Student: Which surface does the nanobody cover? The target is the bacterial UPF0235 protein PTH_1821: MLFLKEEKDGVLLKVRVQPRAARNQVAGLYEDALKIRLTAPPVDGEANEACRAFLADSLSLPPSKVEIVSGHASRTKVVKIAGVGAEKVRRAFGL
The starting nanobody is: DVQLQASGGGSVQAGGSLRLSCVASQNISSFAHMGWYRQVPGSQRERVALIFDGDIYYAGSVEGRFTISRDNAKNSIYLQMNNLKPEDSAVYYCRAFLGTIYWGQGTQVTVSS

In silico complex, binder last:
């Protein structure tokens, strides 16, 4: 079951990052996380920026609406996404 | 893979109109969102109009002048651009999201004063 929690002005979403992929894309679920593949290398700053950018792009939001709130050095991260509800997140990612 | 083909650009004088079309290689009802972006040389692409699961959004600079629409039977979205201004001159790109991002090739819009 996906970790996706409604908050006052957005959602919390758990993601699992697979770096060094051929393209940025959604790759289904991994345990309770949305699995995403990123072209970025597994260097923390680059992978984190790519994660924020891809999630923002996937929801058609500016990158400033996406914040990693935990897991900066982990492949499993929790992100806060402002300006969107859980229903739109599920629809965007086919959930 | 999804392919998007944008067309309908051209030259027009200020105050004129153009209609852009974007044809997808598959059923567009499956896309989470589709929209139009534009880019002037030296700048990043900016979102102009978006259809996201039935909701429609516009950039403030084009609201009231541009209308996005879709025709599922033709696998197409459109951008009706009215009251064009020189600052609307750009390459316009169609974009769609289905698990990943797909871009069409651009179509040039040139608005002269």
């Amino acid at each position: 079951m996906l970790f996706l929690k409604e908050e006052k002005d957005g959602v919390l979403l758990k993601v699992r990052v697979q770096p060094r992929a051929a393209r940025n894309q959604v790759a289904g679920l991994y345990e309770d996380a949305l699995k995403i593949r990123l072209t970025a290398p597994p260097v923390d700053g680059e992978a984190n920026e790519a994660c924020r950018a891809f999630l923002a792009d996937s929801l058609s939001l500016p990158p400033s609406k996406v914040e990693i709130v935990s897991g900066h050095a982990s492949r499993t991260k929790v992100v806060k996404i402002a300006g969107v509800g859980a229903e739109k997140v599920r629809r965007a990612f086919g959930l | 893979d999804v392919q998007l083909q944008a067309s309908g650009g051209g030259s027009v004088q200020a105050g004129g109109s153009l209609r852009l079309s974007c044809v997808a290689s598959q059923n567009i009802s499956s896309f989470a969102h589709m929209g139009w972006y534009r880019q002037v040389p030296g700048s990043q692409r900016e979102r102009v109009a978006l259809i996201f699961d039935g909701d429609i959004y516009y950039a403030g600079s084009v609201e009231g002048r541009f209308t996005i629409s879709r025709d599922n039977a033709k696998n197409s979205i459109y951008l009706q651009m009215n009251n064009l201004k020189p600052e609307d001159s750009a390459v316009y790109y169609c974009r769609a999201f289905l698990g990943t991002i797909y871009w069409g090739q651009g179509t040039q819009v040139t608005v002269s004063s």

Tutor: It covers two helical stretches, one carrying target Phe54, Asp57, Ser58 and Leu59, the other Lys88, Arg91, Ala92 and Phe93. It also reaches Ser60, the loop residues Arg23 and Asn24, and the strand residues Gln25 and Val26. Numbering runs sequentially along each chain, with no antibody scheme. All the structures and outcomes here are computed, and none is a measurement.

Student: With the starting design as the baseline, what happens if CDR2 has both Phe52 to Leu and Tyr57 to Leu?

Tutor: The pair is predicted to be strongly deleterious. In the baseline, binder Phe52 rests against target Leu59 and Lys88, while binder Tyr57 only grazes Lys88. The variant has no reliable pose, so its contacts are unknown. Losing an aromatic ring may leave a gap, but this variant cannot tell us which change matters.

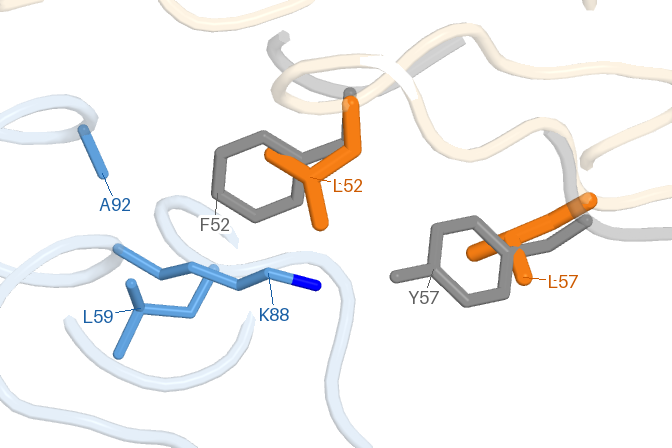
Phe52 to Leu and Tyr57 to Leu near target Leu59, Lys88 and Ala92, with old side chains gray, new ones orange and target residues blue. Only one of the repeated predictions is pictured each time, with dashes for its possible hydrogen bonds; a bond that most other predictions lack is treated as absent in the text.

Student: What about Arg95 to Pro in CDR3?

Tutor: That is expected to reduce affinity sharply. Binder Arg95 forms a salt bridge with target Asp57 and a hydrogen bond to its backbone. Proline can offer neither, and its ring may also distort the base of the loop. The model finds no convincing placement for this variant.

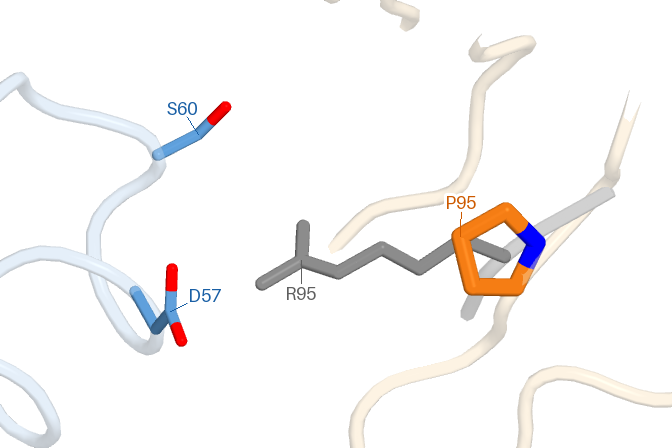
Arg95 to Pro, overlaid on the baseline pose, near target Asp57 and Ser60.

Student: And Phe52 to Leu by itself?

Tutor: It is predicted to diminish binding greatly, with no dependable pose. So this change is enough to cause a large predicted loss even with binder Tyr57 intact. Leucine is still hydrophobic, which suggests that target Leu59 and Lys88 suit the broad, flat shape of phenylalanine in particular.

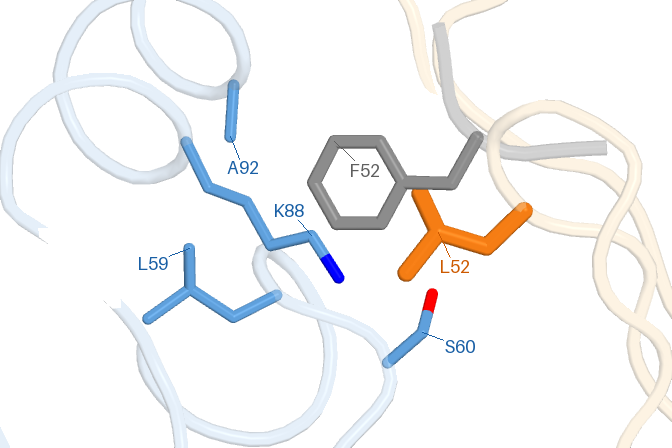
Phe52 to Leu near target Leu59, Ser60, Lys88 and Ala92.

Student: Suppose Asp53 to Trp in CDR2 is combined with Arg95 to Ile.

Tutor: The prediction is strongly deleterious. Binder Asp53 lies against target Arg91 and pairs with its charge, while binder Arg95 pairs with target Asp57. Neither replacement can make a salt bridge, and tryptophan adds considerable bulk. The pose becomes uncertain, and the effects of the two changes cannot be separated.

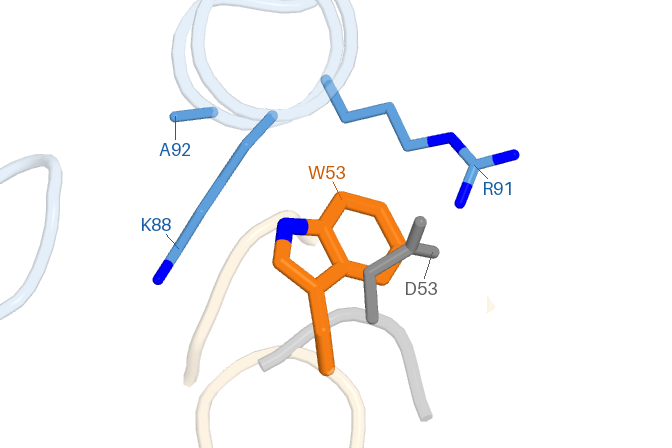
Asp53 to Trp near target Lys88, Arg91 and Ala92.

Student: How does Phe52 to Leu fare alongside Tyr57 to Phe?

Tutor: A large drop in affinity is expected, and no clear binding arrangement emerges. Keeping a ring at binder position 57, next to target Lys88, does not rescue the design. Since Leu52 alone gives a large predicted loss, we learn little about the missing tyrosine hydroxyl.

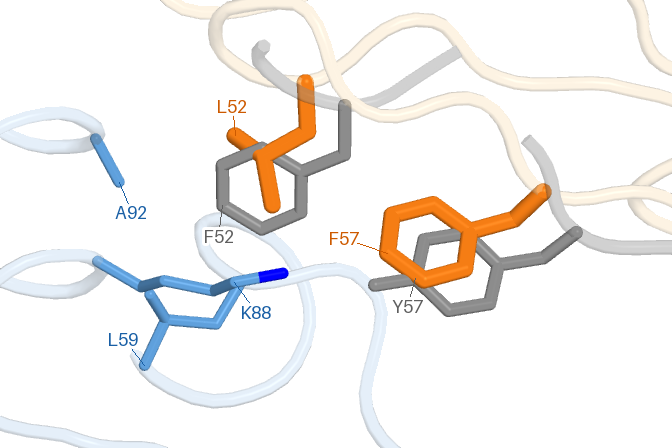
Phe52 to Leu and Tyr57 to Phe near target Leu59, Lys88 and Ala92.

Student: What does Phe97 to Gly do in CDR3?

Tutor: It is predicted to be highly deleterious. Binder Phe97 nestles among target Phe54, Ser58 and Phe93, bridging the two helical stretches. Glycine removes the whole side chain and makes the backbone more flexible. The variant cannot be placed with confidence, plausibly because it has lost a hydrophobic anchor.

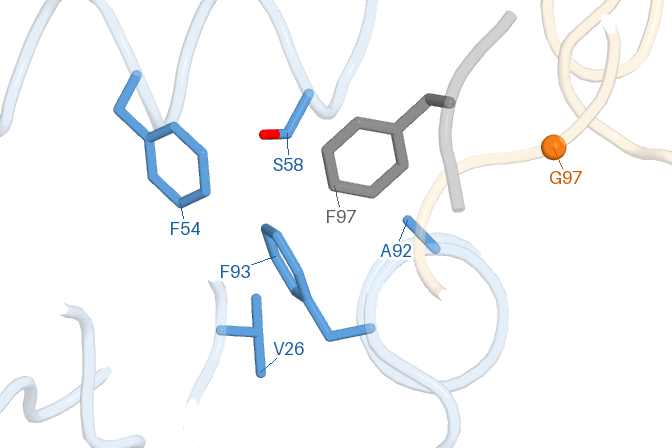
Phe97 to Gly near target Val26, Phe54, Ser58, Ala92 and Phe93.

Student: And Tyr102 to Phe, further along that loop?

Tutor: This change is predicted to be neutral. Either ring merely brushes target Arg23, so the hydroxyl seems to contribute little. Binder Phe97 loses its contact with target Phe93, without an evident overall cost. The baseline keeps Tyr102.

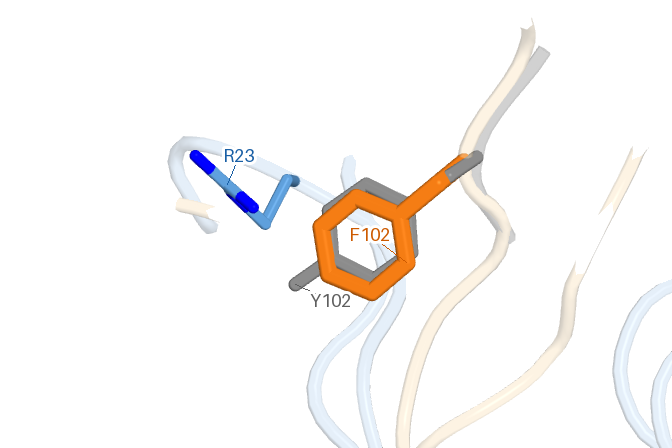
Tyr102 to Phe near target Arg23.

Student: What is the outcome of Asp55 to Ile in CDR2?

Tutor: Binding is predicted to diminish steeply. Binder Asp55 makes a salt bridge with target Lys88. Isoleucine has no charge to offer, and its branched shape may also fit the loop poorly. Both explanations are inferences, since the variant has no trustworthy pose.

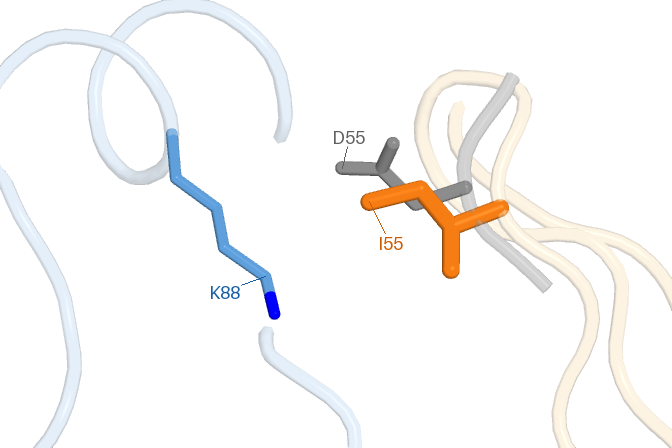
Asp55 to Ile near target Lys88.

Student: How about Tyr57 to Glu?

Tutor: That is expected to reduce affinity greatly, and the model settles on no firm pose. An acid near target Lys88 might look attractive, and binder Tyr57 makes only a glancing contact there. The contacts do not explain so large a loss.

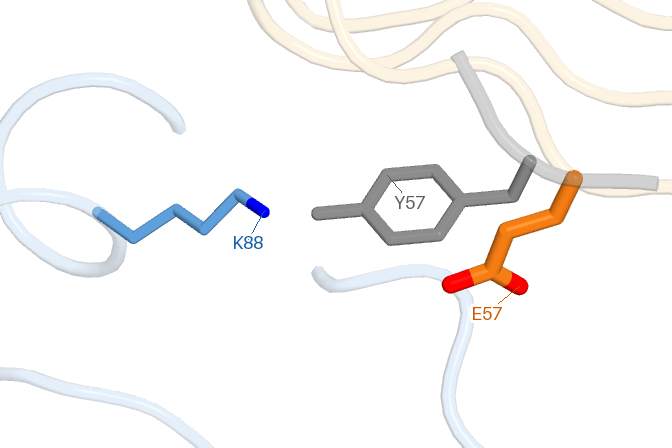
Tyr57 to Glu near target Lys88.

Student: What if Asp53 to Glu comes with Phe97 to Thr?

Tutor: Together they are predicted to be strongly deleterious, leaving the pose unresolved. Glutamate retains the charge that pairs with target Arg91, though on a longer side chain. Threonine is much smaller and more polar than the ring that meets target Phe54, Ser58 and Phe93. The glycine variant makes position 97 a suspect, but neither change is isolated here.

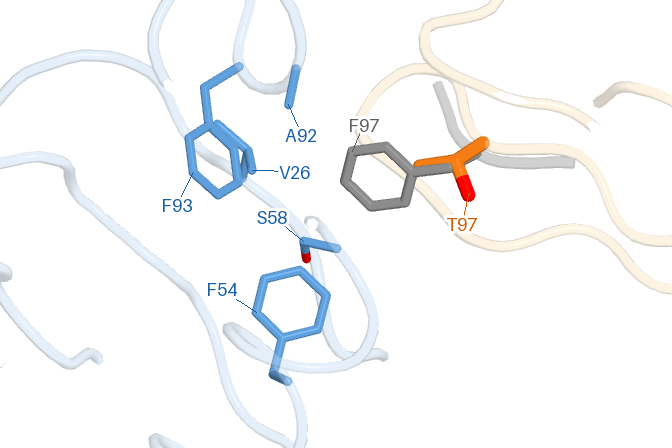
Phe97 to Thr, overlaid on the baseline pose, near target Val26, Phe54, Ser58, Ala92 and Phe93.

Student: And Leu50 to Asn in CDR2, with Tyr102 to Thr?

Tutor: Expect a large reduction in affinity. Binder Leu50 sits against target Ser60, and binder Tyr102 just reaches target Arg23. Both become small polar residues, and no credible pose results. Lost packing or altered loop support could be responsible, at either position.

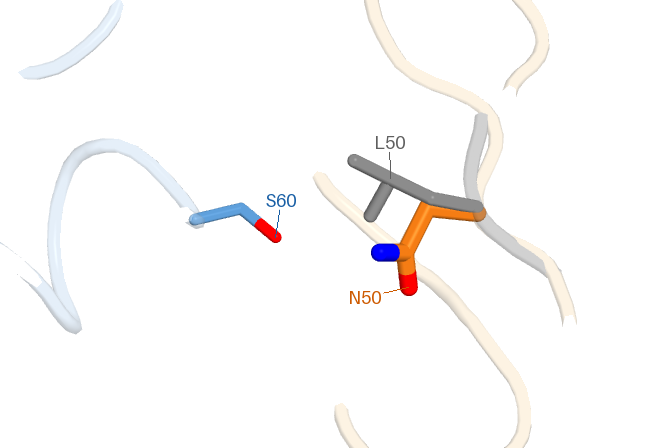
Leu50 to Asn, overlaid on the baseline pose, near target Ser60.

Student: What does Asp53 to Gln do alone?

Tutor: It is predicted to diminish binding, plainly though less severely. Binder Gln53 still lies against target Arg91, and it adds packing on Lys88 and a hydrogen bond to that residue's backbone. However, the salt bridge with Arg91 is gone, and binder Arg95 loses its hydrogen bond to the backbone of target Asp57. The new contacts apparently fail to compensate.

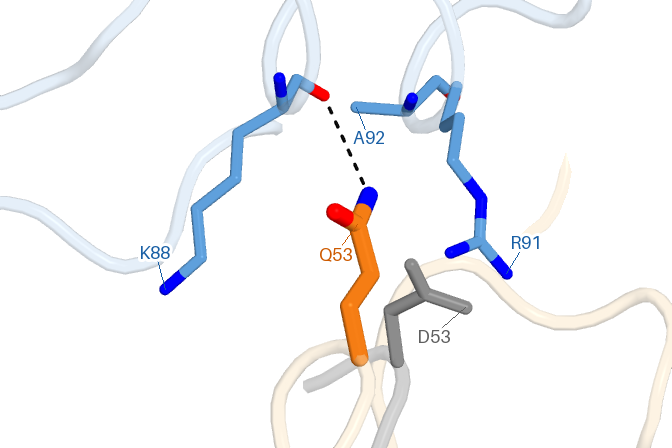
Asp53 to Gln near target Lys88, Arg91 and Ala92.

Student: What about Asp53 to Leu together with Gly99 to Leu in CDR3?

Tutor: This pair is predicted to be beneficial, and it becomes the baseline. Binder Leu53 gives up the salt bridge but lies against target Lys88 and Arg91, whose long side chains offer hydrocarbon surface as well as charge. Binder Leu99 keeps glycine's backbone hydrogen bond with target Val26 and adds side-chain packing against Val26 and Phe93. Extra hydrophobic burial is a plausible reason for the gain, though neither change can be credited alone. The Arg91 salt bridge seems dispensable in this combination.

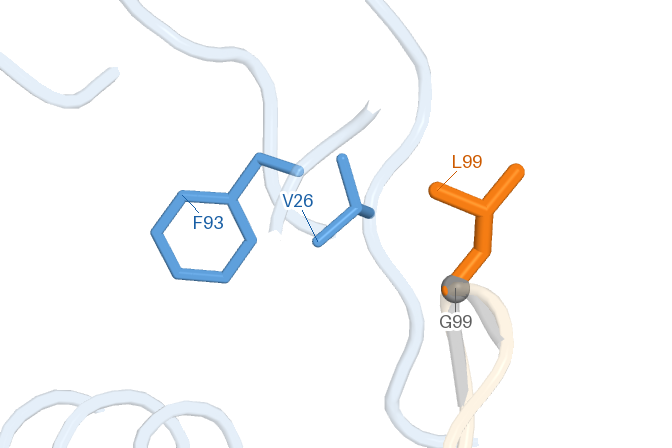
Gly99 to Leu near target Val26 and Phe93.

Student: With both leucines carried forward, what does Ile101 to Phe do in CDR3?

Tutor: It is expected to enhance affinity greatly, so this variant is now the baseline. Binder Ile101 touches only target Asp57, whereas the ring also reaches Phe54 and Ser58, probably filling space that isoleucine leaves open. Elsewhere, binder His33 gains packing against target Ser58 and Ser60, as does binder Phe52 against Ser60. Binder Arg47 loses its hydrogen bond to the Ser60 backbone, and binder Tyr57 loses one that it makes to target Lys88 in the preceding baseline. The closer packing appears to outweigh those losses.

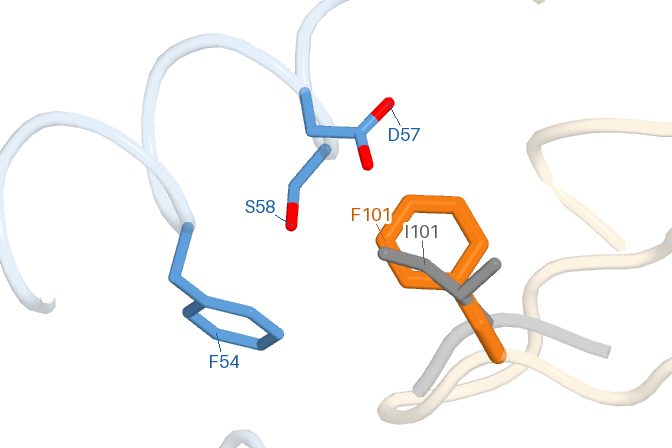
Ile101 to Phe near target Phe54, Asp57 and Ser58.

Student: On that baseline, how does Phe97 to Val fare?

Tutor: It is predicted to be strongly deleterious, with no well-defined pose. Valine is hydrophobic but probably too short to span target Phe54, Ser58 and Phe93. As with glycine and threonine, the result is consistent with a need for a large side chain here.

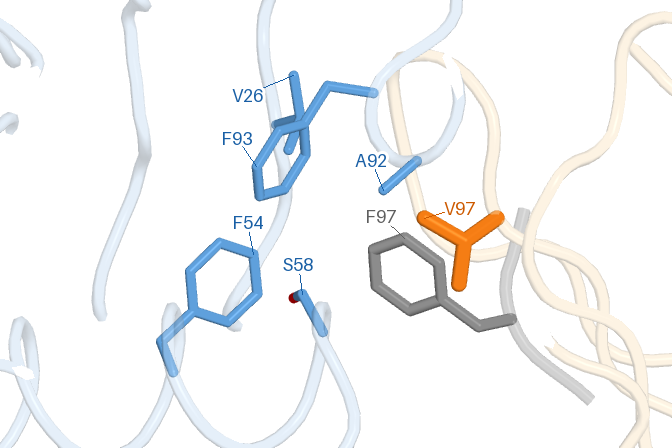
Phe97 to Val near target Val26, Phe54, Ser58, Ala92 and Phe93.

Student: And Phe52 to Ile?

Tutor: A large loss of binding is predicted. In this baseline, binder Phe52 contacts target Leu59, Ser60 and Ala92, while isoleucine retains only Leu59. Binder His33 also loses its packing against target Ser58 and Ser60. The ring therefore seems both to cover the target and to help seat a neighbor.

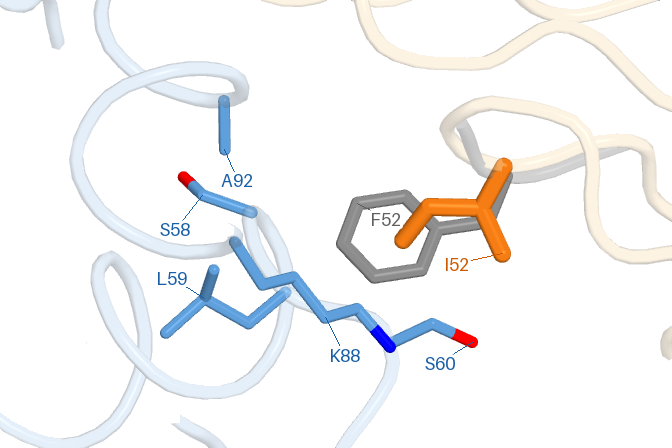
Phe52 to Ile near target Ser58, Leu59, Ser60, Lys88 and Ala92.

Student: What about Phe52 to Trp with His33 to Tyr in CDR1?

Tutor: These are expected to reduce affinity sharply. Binder His33 hydrogen-bonds to the backbone of target Asp57 and Ser58 and fits against Ser58 and Ser60, near binder Phe52. Enlarging both rings may crowd the site or disrupt those bonds. With no reliable pose and both changes made at once, the cause stays open.

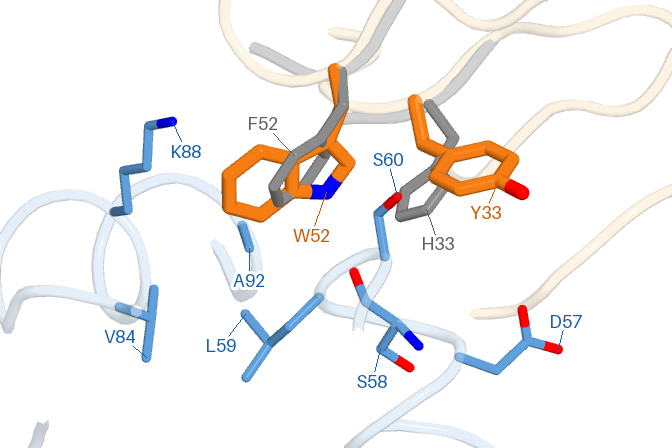
Phe52 to Trp and His33 to Tyr, overlaid on the baseline pose, near target Asp57, Ser58, Leu59, Ser60, Lys88 and Ala92.

Student: Which design comes out best overall?

Tutor: The one carrying Asp53 to Leu, Gly99 to Leu and Ile101 to Phe. It is predicted to bind far better than the start, with a confidently modelled interface. Its sequence is: DVQLQASGGGSVQAGGSLRLSCVASQNISSFAHMGWYRQVPGSQRERVALIFLGDIYYAGSVEGRFTISRDNAKNSIYLQMNNLKPEDSAVYYCRAFLLTFYWGQGTQVTVSS

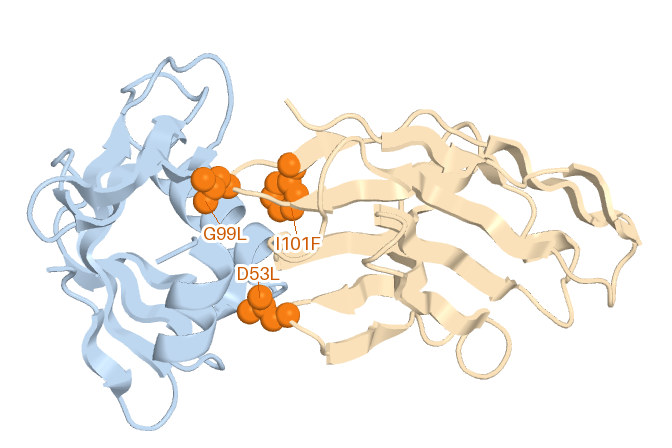
The final complex, with the target pale blue, the binder pale orange and the side chains that differ from the start as orange spheres.

Student: So what does this target want from a binder?

Tutor: The predictions favor well-fitted hydrophobic side chains, supported by particular polar contacts. On the binder, that means phenylalanine at 97 and 101 around target Phe54 and Ser58, and at 52 against target Leu59, Ser60 and Ala92. Leucines at 53 and 99 are favored as a pair, the first along target Lys88 and Arg91, the second against target Val26 and Phe93.

They also favor keeping binder Arg95 opposite target Asp57 and binder Asp55 opposite target Lys88. The best model retains binder His33 against the backbone of target Asp57 and Ser58, and backbone hydrogen bonds from binder Leu99 and Thr100 to target Val26 and Asn24.

The changes they disfavor include smaller side chains at binder positions 52 and 97, proline at 95, isoleucine at 55, glutamine at 53, glutamate at 57, and enlarging the rings at 33 and 52 together.